# Varying a minibinder against a halobacterial TF-B3 protein

The target is a TF-B3 domain-containing protein from Halobacteria.

Target sequence: MVPVADRIVLSFAPSTADGDPWSGVDTEWIVDELRGDTYQQYLRRAHGGPVAVGEEWAEFVSCGCATPQDVVLRVEHVESGTALGDTTTLDVHPRDDDEAVSQ

Starting minibinder: SSQYFLFRDGDRDVQVQSNKDKGMLAVSLGGRLMEIENAEERIEKLEDFLKENFPEEYEEALRPGVAVIEISEENMEKLIREVLGINQ

A model of the two together, with the target as the first chain:
């Protein structure tokens, strides 16, 4: 048995490869859905077990109130363990290219 | 917001989000959102398919929740073409 992480930080970005990946995308509703209890239970069941920093998950979000969006979730940090389990806190944030380059 | 399904046949993943009360059905096949016509009809077909082939997993998803379903290649093709009405 591998130790279950206390917390995993996920970033998300659109998976659309068109020349306009952020156009028409309102990230606030996407973040709200990704942080929802039911959606995070889905993630725990779909991706449960050992996880690695840099691992990417192809997913999508829908709220019924806006156009569904394909997203890629990326594991940014894994705290106090190495596995996603039922008790793991999932902190989800939009991916920020500016912070990835420099400050 | 309502029910989430992940179907895996070892080669493909199909992700489905549905809400019968809202008539909402959203489907991603291999990471691409698919156009679904007649969502209310497809939701009913999906329920019948799940009750017939995956009754325990369907019961897990009846209370706002989640089912991850290991599915045969034959049932995956039936799901995609007949149940969801996707023509690739």
């Amino acid at each position: 048995m591998v130790p279950v992480a206390d917390r995993i930080v996920l970033s998300f970005a659109p998976s659309t490869a068109d020349g306009d990946p952020w156009s028409g995308v309102d990230t606030e509703w996407i973040v709200d859905e990704l942080r929802g209890d039911t959606y995070q239970q889905y993630l725990r069941r779909a991706h449960g077990g050992p996880v690695a920093v840099g691992e990417e998950w192809a997913e999508f979000v829908s709220c019924g109130c806006a156009t569904p969006q394909d997203v890629v979730l990326r594991v940014e940090h894994v705290e106090s363990g190495t596995a996603l389990g039922d008790t793991t806190t999932l902190d989800v944030h939009p991916r920020d290219d500016d912070e990835a380059v420099s400050q | 917001s309502s029910q989430y399904f992940l179907f895996r046949d070892g080669d493909r993943d199909v992700q489905v989000q549905s809400n019968k009360d809202k008539g909402m059905l959203a489907v991603s096949l291999g990471g691409r959102l698919m156009e679904i016509e007649n969502a209310e009809e497809r939701i009913e077909k999906l329920e019948d398919f799940l009750k017939e082939n995956f009754p325990e997993e369907y019961e897990e998803a009846l209370r706002p929740g989640v089912a991850v379903i290991e599915i045969s290649e034959e049932n995956m093709e039936k799901l995609i073409r007949e149940v969801l009405g996707i023509n690739q």

All structures and binding outcomes here are a computer model's predictions, not measurements.

## 1. Tyr4 to Ile

What happens when Tyr4, on the binder's first strand, becomes Ile?

Prediction: The substitution is predicted to boost binding, and this becomes the working design. The starting binder cannot be placed reliably on the target, whereas Ile4 nestles against the target's helical Thr38, Tyr39 and Tyr42. A compact hydrophobic side chain probably fits here better than a large ring.

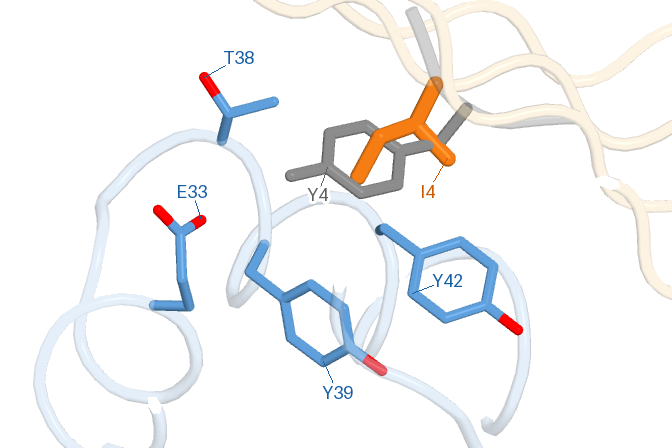
Tyr4 to Ile, with the old side chain in gray, the new one in orange, and target residues Glu33, Thr38, Tyr39 and Tyr42 in blue. These views use one predicted model apiece and draw its polar contacts as dashes; the text counts only contacts that most of the models share.

## 2. Gln17 to Val

On the binder's second strand, how does Gln17 to Val fare?

Prediction: It is predicted to diminish binding sharply, so Gln17 stays. Glutamine hydrogen-bonds to the backbone of target Phe60 and Ser62 and to the Ser62 side chain, while resting against Phe60. With valine, no convincing complex emerges; its short, branched side chain may be unable to reach these partners.

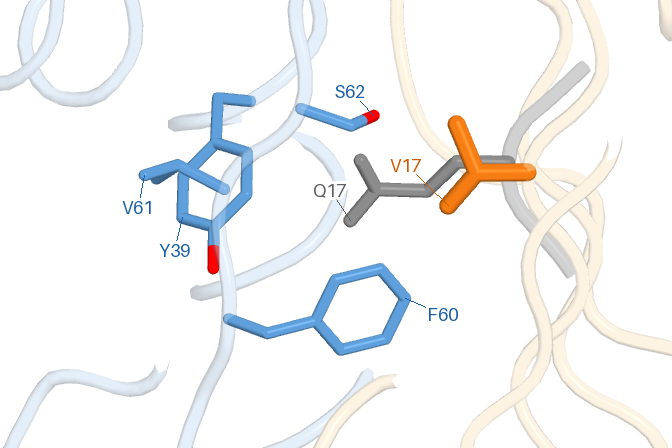
Gln17 to Val, laid onto the earlier design's pose, with target Tyr39, Phe60, Val61 and Ser62.

## 3. Gln15 to Arg

What about Gln15 to Arg, on the same strand?

Prediction: Diminished binding is expected, and the substitution is dropped. Gln15 hydrogen-bonds to target Tyr42 and lies against both Tyr42 and Phe60, linking the target's helix and strand. Arginine leaves the binder's placement uncertain, perhaps because a longer, charged side chain fits poorly between those rings.

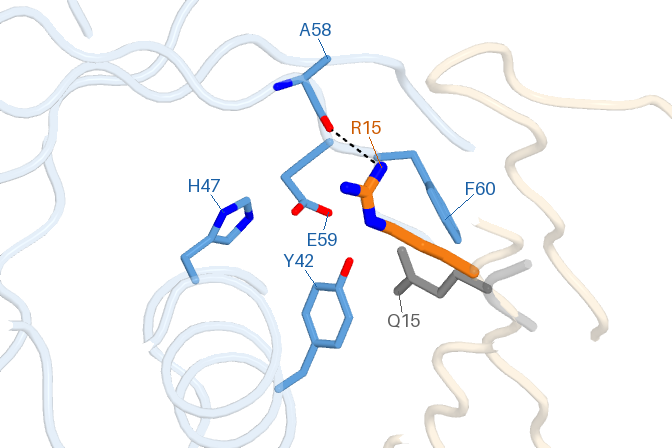
Gln15 to Arg, with target Tyr42, His47, Glu59 and Phe60.

## 4. Gln17 to Leu

Back at binder position 17, what does Gln17 to Leu do?

Prediction: Modelled binding is about unchanged, and the working design keeps Gln17. Leucine gives up the hydrogen bonds but fits against target Phe60, Val61 and Ser62, while other contacts come and go. Leucine reaches farther than valine, so its packing may compensate for the lost polar bonds.

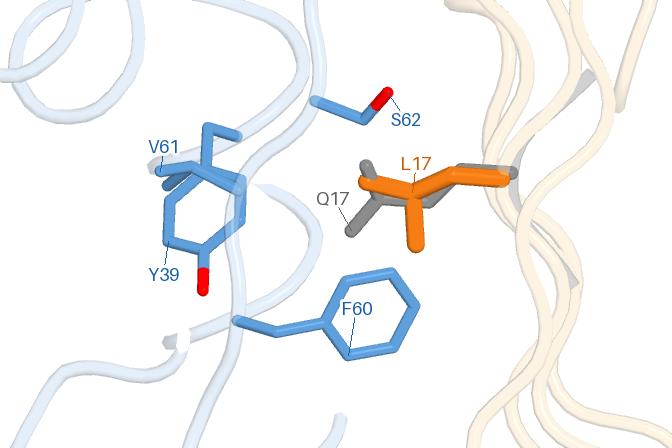
Gln17 to Leu, with target Tyr39, Phe60, Val61 and Ser62.

## 5. Ser28 to Val

What follows from Ser28 to Val, on the binder's third strand?

Prediction: Binding is predicted to diminish greatly, so Ser28 remains. Serine sits against target Phe60, and the valine design finds no dependable docking position. Branching close to the backbone may crowd that ring.

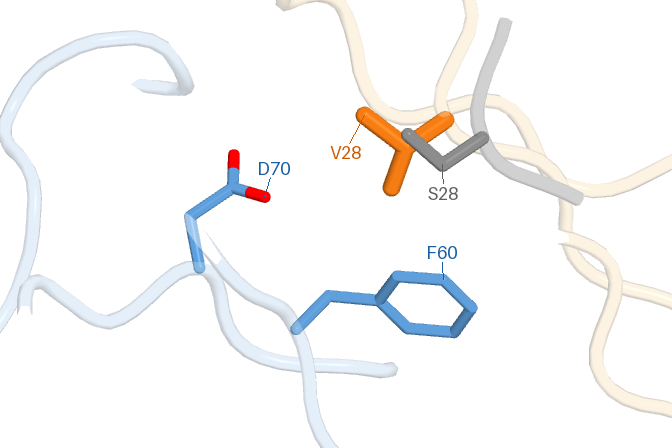
Ser28 to Val, with target Phe60 and Asp70.

## 6. Gln17 to Tyr

How does the binder respond to an aromatic ring, with Gln17 to Tyr?

Prediction: Computed binding is much diminished, and tyrosine is set aside. Where glutamine bonds to target Phe60 and Ser62, tyrosine yields no well-defined complex. Since leucine is tolerated and valine is not, this position seems to favor a flexible side chain of medium length.

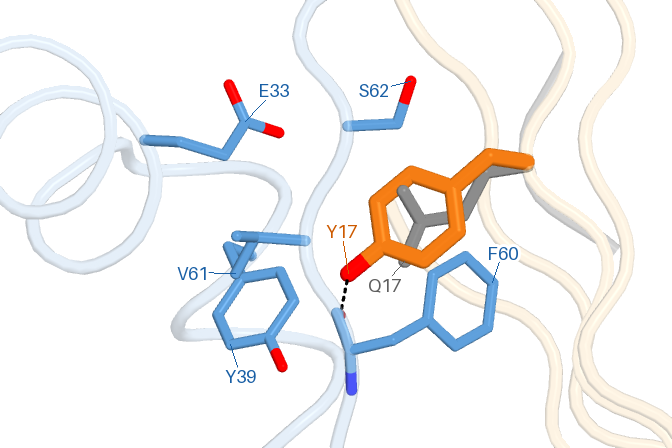
Gln17 to Tyr, with target Tyr39, Phe60, Val61 and Ser62.

## 7. Ile4 to Leu and Ser28 to Tyr

What if the binder takes Ile4 to Leu and Ser28 to Tyr together?

Prediction: The pair is predicted to diminish binding severely, and neither is kept. In the working design, Ile4 meets the target's helix and Ser28 meets its Phe60. After the change, the model cannot settle on a placement, and either substitution, or both, could be responsible.

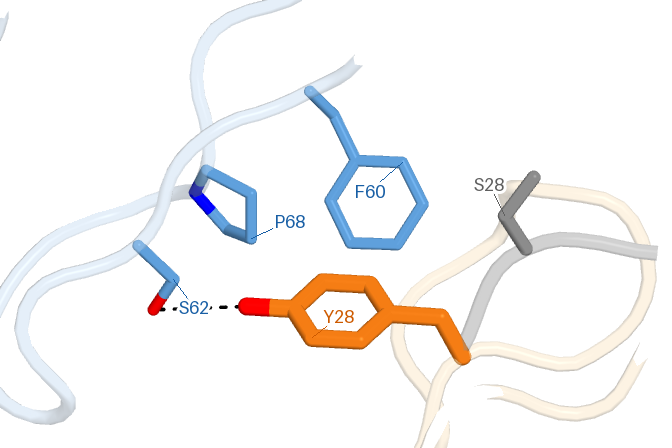
Ser28 to Tyr, with target Phe60, Ser62 and Pro68.

## 8. Ala26 to Gly and Leu33 to Val

What comes of trimming the binder's third and fourth strands' side chains, with Ala26 to Gly and Leu33 to Val?

Prediction: Binding is expected to diminish, so both originals stay. Ala26 rests on target Phe60, while glycine only grazes Phe60, Ser62 and Pro68. Val33 retains leucine's contacts with target Phe60 and Pro68 but loses Asp70. Binder Lys22 also loses its hydrogen bond to target Cys63. Thinner packing is a plausible cause, though the substitutions' effects cannot be separated.

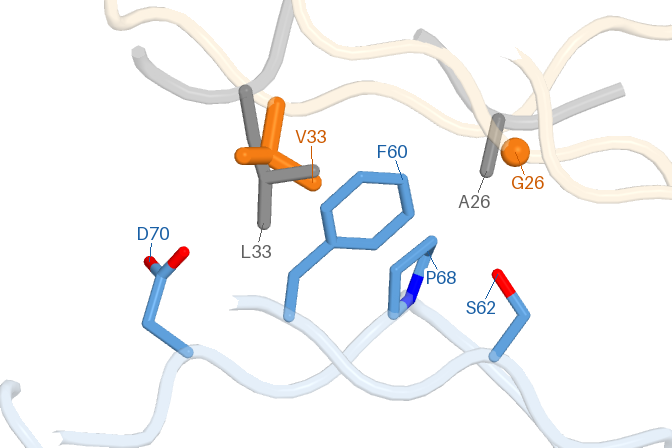
Ala26 to Gly and Leu33 to Val, with target Phe60, Ser62, Pro68 and Asp70.

## 9. Ser28 to Asp

What does a negative charge do, with binder Ser28 to Asp?

Prediction: This is predicted to diminish binding and is not adopted. Serine's contact with target Phe60 gives way to an uncertain arrangement. Aspartate may hold its charge too near that nonpolar ring and the target's acidic Asp70.

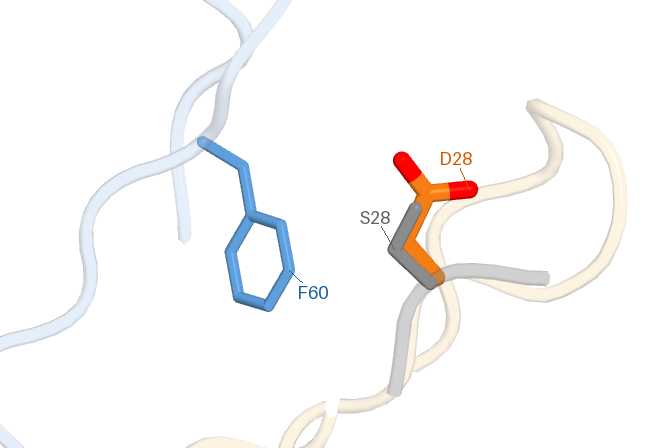
Ser28 to Asp, with target Phe60.

## 10. Pro64 to Asp

Over in the binder's second helix, what is the effect of Pro64 to Asp?

Prediction: A boost in binding is predicted, and Asp64 joins the working design. Proline only brushes target Thr38, whereas aspartate lies against target Arg45 and forms a salt bridge with it. That charge pairing seems to outweigh binder Met24's lost contacts with target Ser62 and Cys63.

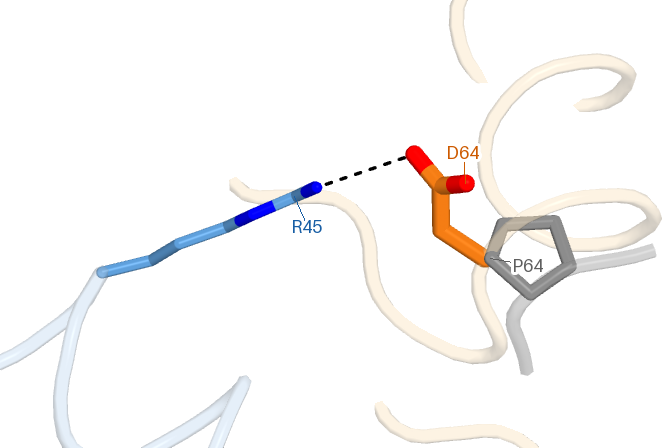
Pro64 to Asp, with target Arg45.

## 11. Ile4 to Leu

How does binder Ile4 to Leu, a swap between isomers, fare alone?

Prediction: It is expected to diminish binding steeply, so Ile4 stays. Leucine still meets target Tyr39 and Tyr42 but misses Thr38. Binder Gln15 also stops packing against target Tyr42, and binder Val66 against target Thr38. Shape apparently matters beyond hydrophobicity, and this substitution could account for the loss in design 7.

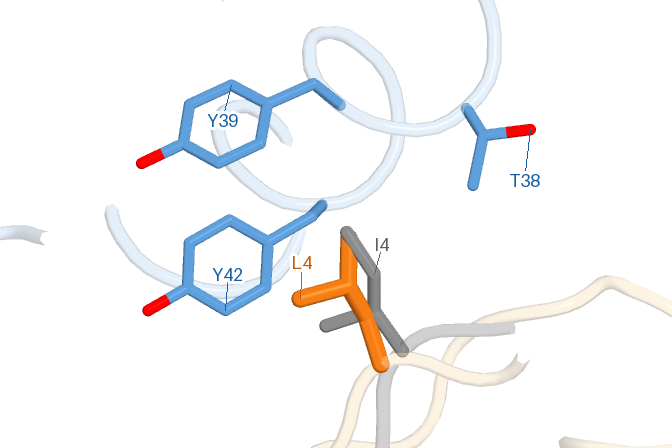
Ile4 to Leu, with target Thr38, Tyr39 and Tyr42.

## 12. Val68 to Glu

On the binder's fifth strand, what does Val68 to Glu bring?

Prediction: Modelled binding diminishes greatly, and Val68 is retained. Valine leans on target Arg45. Glutamate might pair with that arginine in principle, yet no reliable complex forms. The position may need nonpolar contact, making a partly buried charge costly.

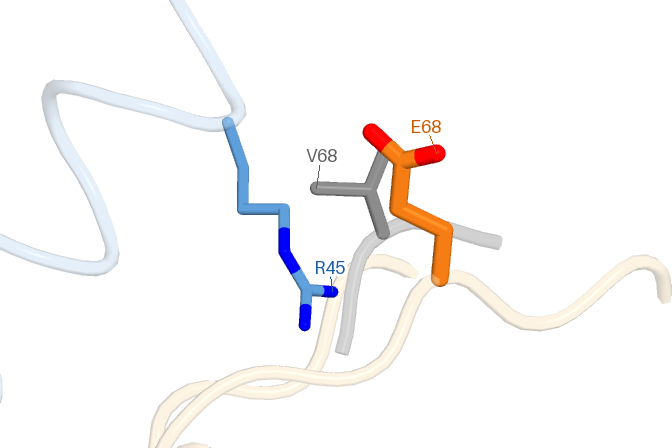
Val68 to Glu, with target Arg45.

## 13. Ser28 to Arg

What happens with a long, positive side chain, binder Ser28 to Arg?

Prediction: It is predicted to boost binding strongly, and Arg28 enters the working design. Serine touches only target Phe60. Arginine keeps that contact, lies along target Ala58 and Glu59, hydrogen-bonds to their backbone, and forms a salt bridge with target Asp70. Its slender stem probably slips past the ring to reach polar partners, a combination that valine, tyrosine and aspartate do not offer.

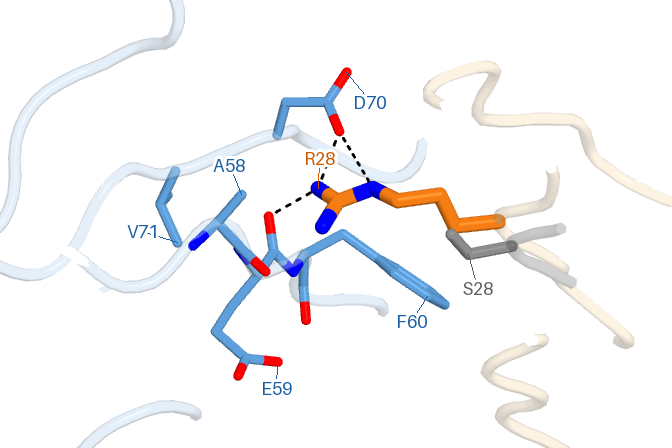
Ser28 to Arg, with target Ala58, Glu59, Phe60 and Asp70.

## 14. Lys22 to Val

In a binder loop, what results from Lys22 to Val?

Prediction: Computed binding holds roughly steady, and Lys22 stays. Lysine hydrogen-bonds to the backbone of target Cys63 and touches Gly64, while valine scarcely reaches either. These loop contacts appear to contribute little.

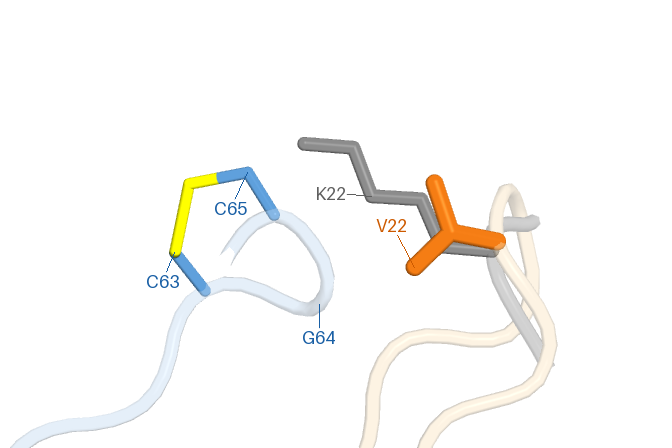
Lys22 to Val, with target Cys63, Gly64 and Cys65.

## 15. Leu6 to Arg and Val66 to Thr

What if the binder's first and fifth strands turn more polar, through Leu6 to Arg and Val66 to Thr?

Prediction: Together they are predicted to boost binding, and both are carried forward. Leu6 contacts target Tyr42 and Ala46; arginine gives up Ala46 but adds a hydrogen bond to Tyr42 and a salt bridge with target Glu59. Thr66 keeps valine's contacts with target Gln41 and Tyr42 and its backbone hydrogen bond to Arg45, trading packing against Thr38 for Arg45. Binder Asn19 takes over from Lys22 in bonding to target Cys63. The added polar bonds may explain the gain, but neither substitution is tested alone.

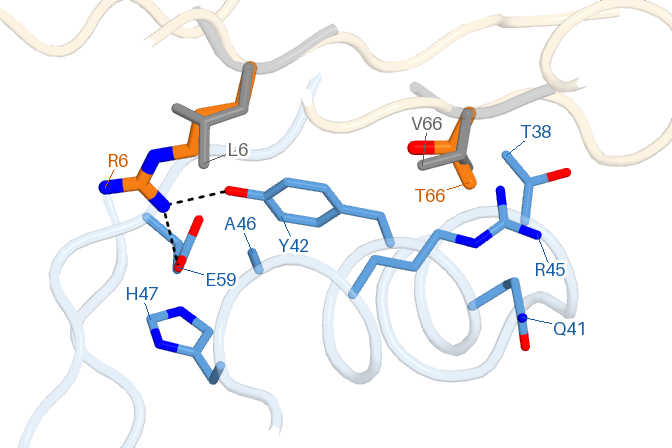
Leu6 to Arg and Val66 to Thr, with target Thr38, Gln41, Tyr42, Arg45, Ala46 and Glu59.

## 16. Asn19 to Phe and Met24 to Asn

How do Asn19 to Phe and Met24 to Asn, on the binder's second and third strands, play out?

Prediction: Expected binding is about level, and the working design stands. Phe19 exchanges asparagine's hydrogen bond to target Cys63 for packing along Ser62, Cys63 and Gly64. Asn24 keeps methionine's contact with target Gly64 but loses Ser62. Hydrogen bonds shift elsewhere too, and gains and losses may cancel.

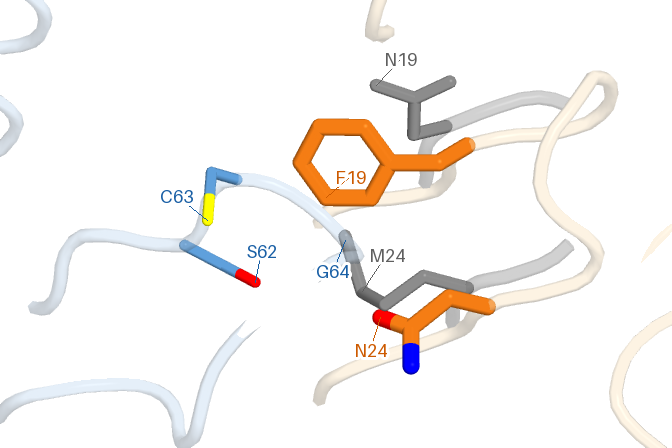
Asn19 to Phe and Met24 to Asn, with target Ser62, Cys63 and Gly64.

## 17. Gln15 to Trp and Glu35 to Ile

What about Gln15 to Trp with Glu35 to Ile, on the binder's second and fourth strands?

Prediction: Binding is predicted to diminish sharply, so neither is kept. Trp15 preserves the hydrogen bond to target Tyr42 and contact with Phe60, but loses glutamine's packing against Tyr42 and its bond to Glu59. Binder Gln17 also loses its hold on target Phe60 and its bond to the Ser62 side chain. Ile35 touches target Pro68 as glutamate does. The bulky tryptophan is a plausible cause, though its effect is not isolated.

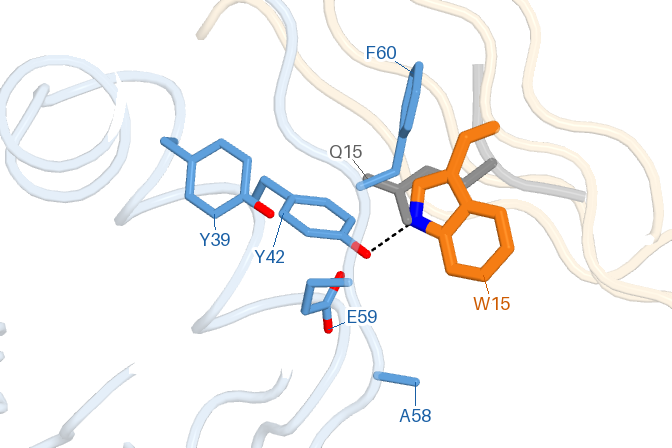
Gln15 to Trp, with target Tyr39, Tyr42, Glu59 and Phe60.

## 18. Val68 to Lys

What does a positive charge do on the binder's fifth strand, with Val68 to Lys?

Prediction: Greatly diminished binding is expected, and Val68 remains. Valine fits against target Arg45 and Ala46, which lysine merely skims. Binder Arg8 and Asn19 also lose their hydrogen bonds to the target's backbone. With glutamate disfavored too, the site seems to prefer a compact nonpolar group over either charge.

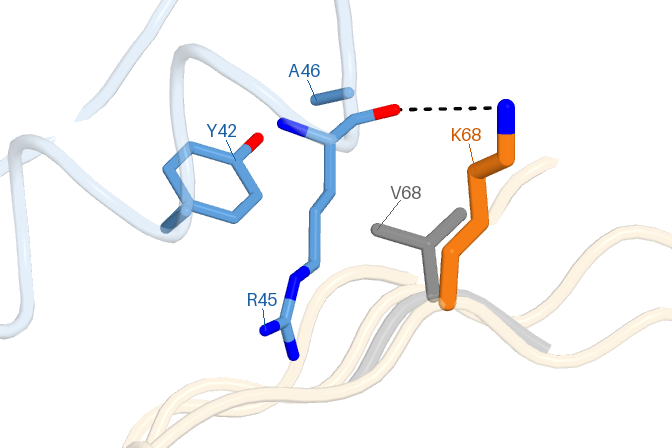
Val68 to Lys, with target Tyr42, Arg45 and Ala46.

## What the target wants from a binder

The best overall is design 15, predicted to bind far better than the start, with a confidently modelled interface. It carries Tyr4 to Ile, Leu6 to Arg, Ser28 to Arg, Pro64 to Asp and Val66 to Thr.

Final sequence: SSQIFRFRDGDRDVQVQSNKDKGMLAVRLGGRLMEIENAEERIEKLEDFLKENFPEEYEEALRDGTAVIEISEENMEKLIREVLGINQ

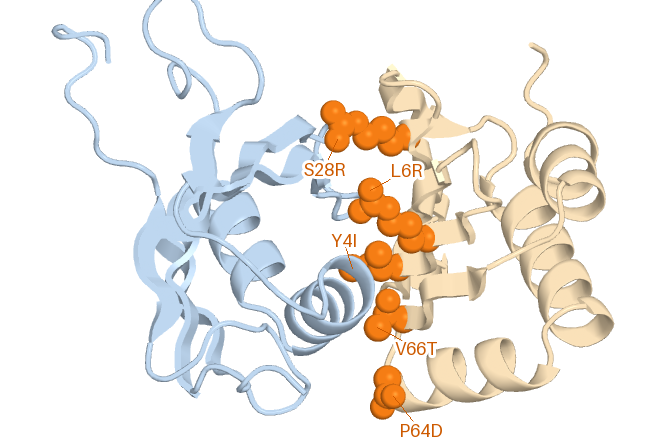
The whole final complex, with the target pale blue, the binder pale orange, and side chains that differ from the start as orange spheres.

Against the target's helical face, the predictions favor compact, branched hydrophobic side chains: binder Ile4 on target Thr38, Tyr39 and Tyr42, and binder Val68 on target Arg45 and Ala46. Around target Phe60, they favor binder Gln15, glutamine or leucine at 17, and keeping Ala26 with Leu33.

They also favor charges that reach a partner: binder Arg28 with target Asp70, binder Asp64 with target Arg45, and binder Arg6, tested only alongside Thr66, with target Glu59. Binder positions 19, 22 and 24, facing the target's loop, appear more forgiving.

The predictions argue against leucine or tyrosine at binder position 4, arginine and possibly tryptophan at 15, valine or tyrosine at 17, valine or aspartate at 28, and either charge at 68.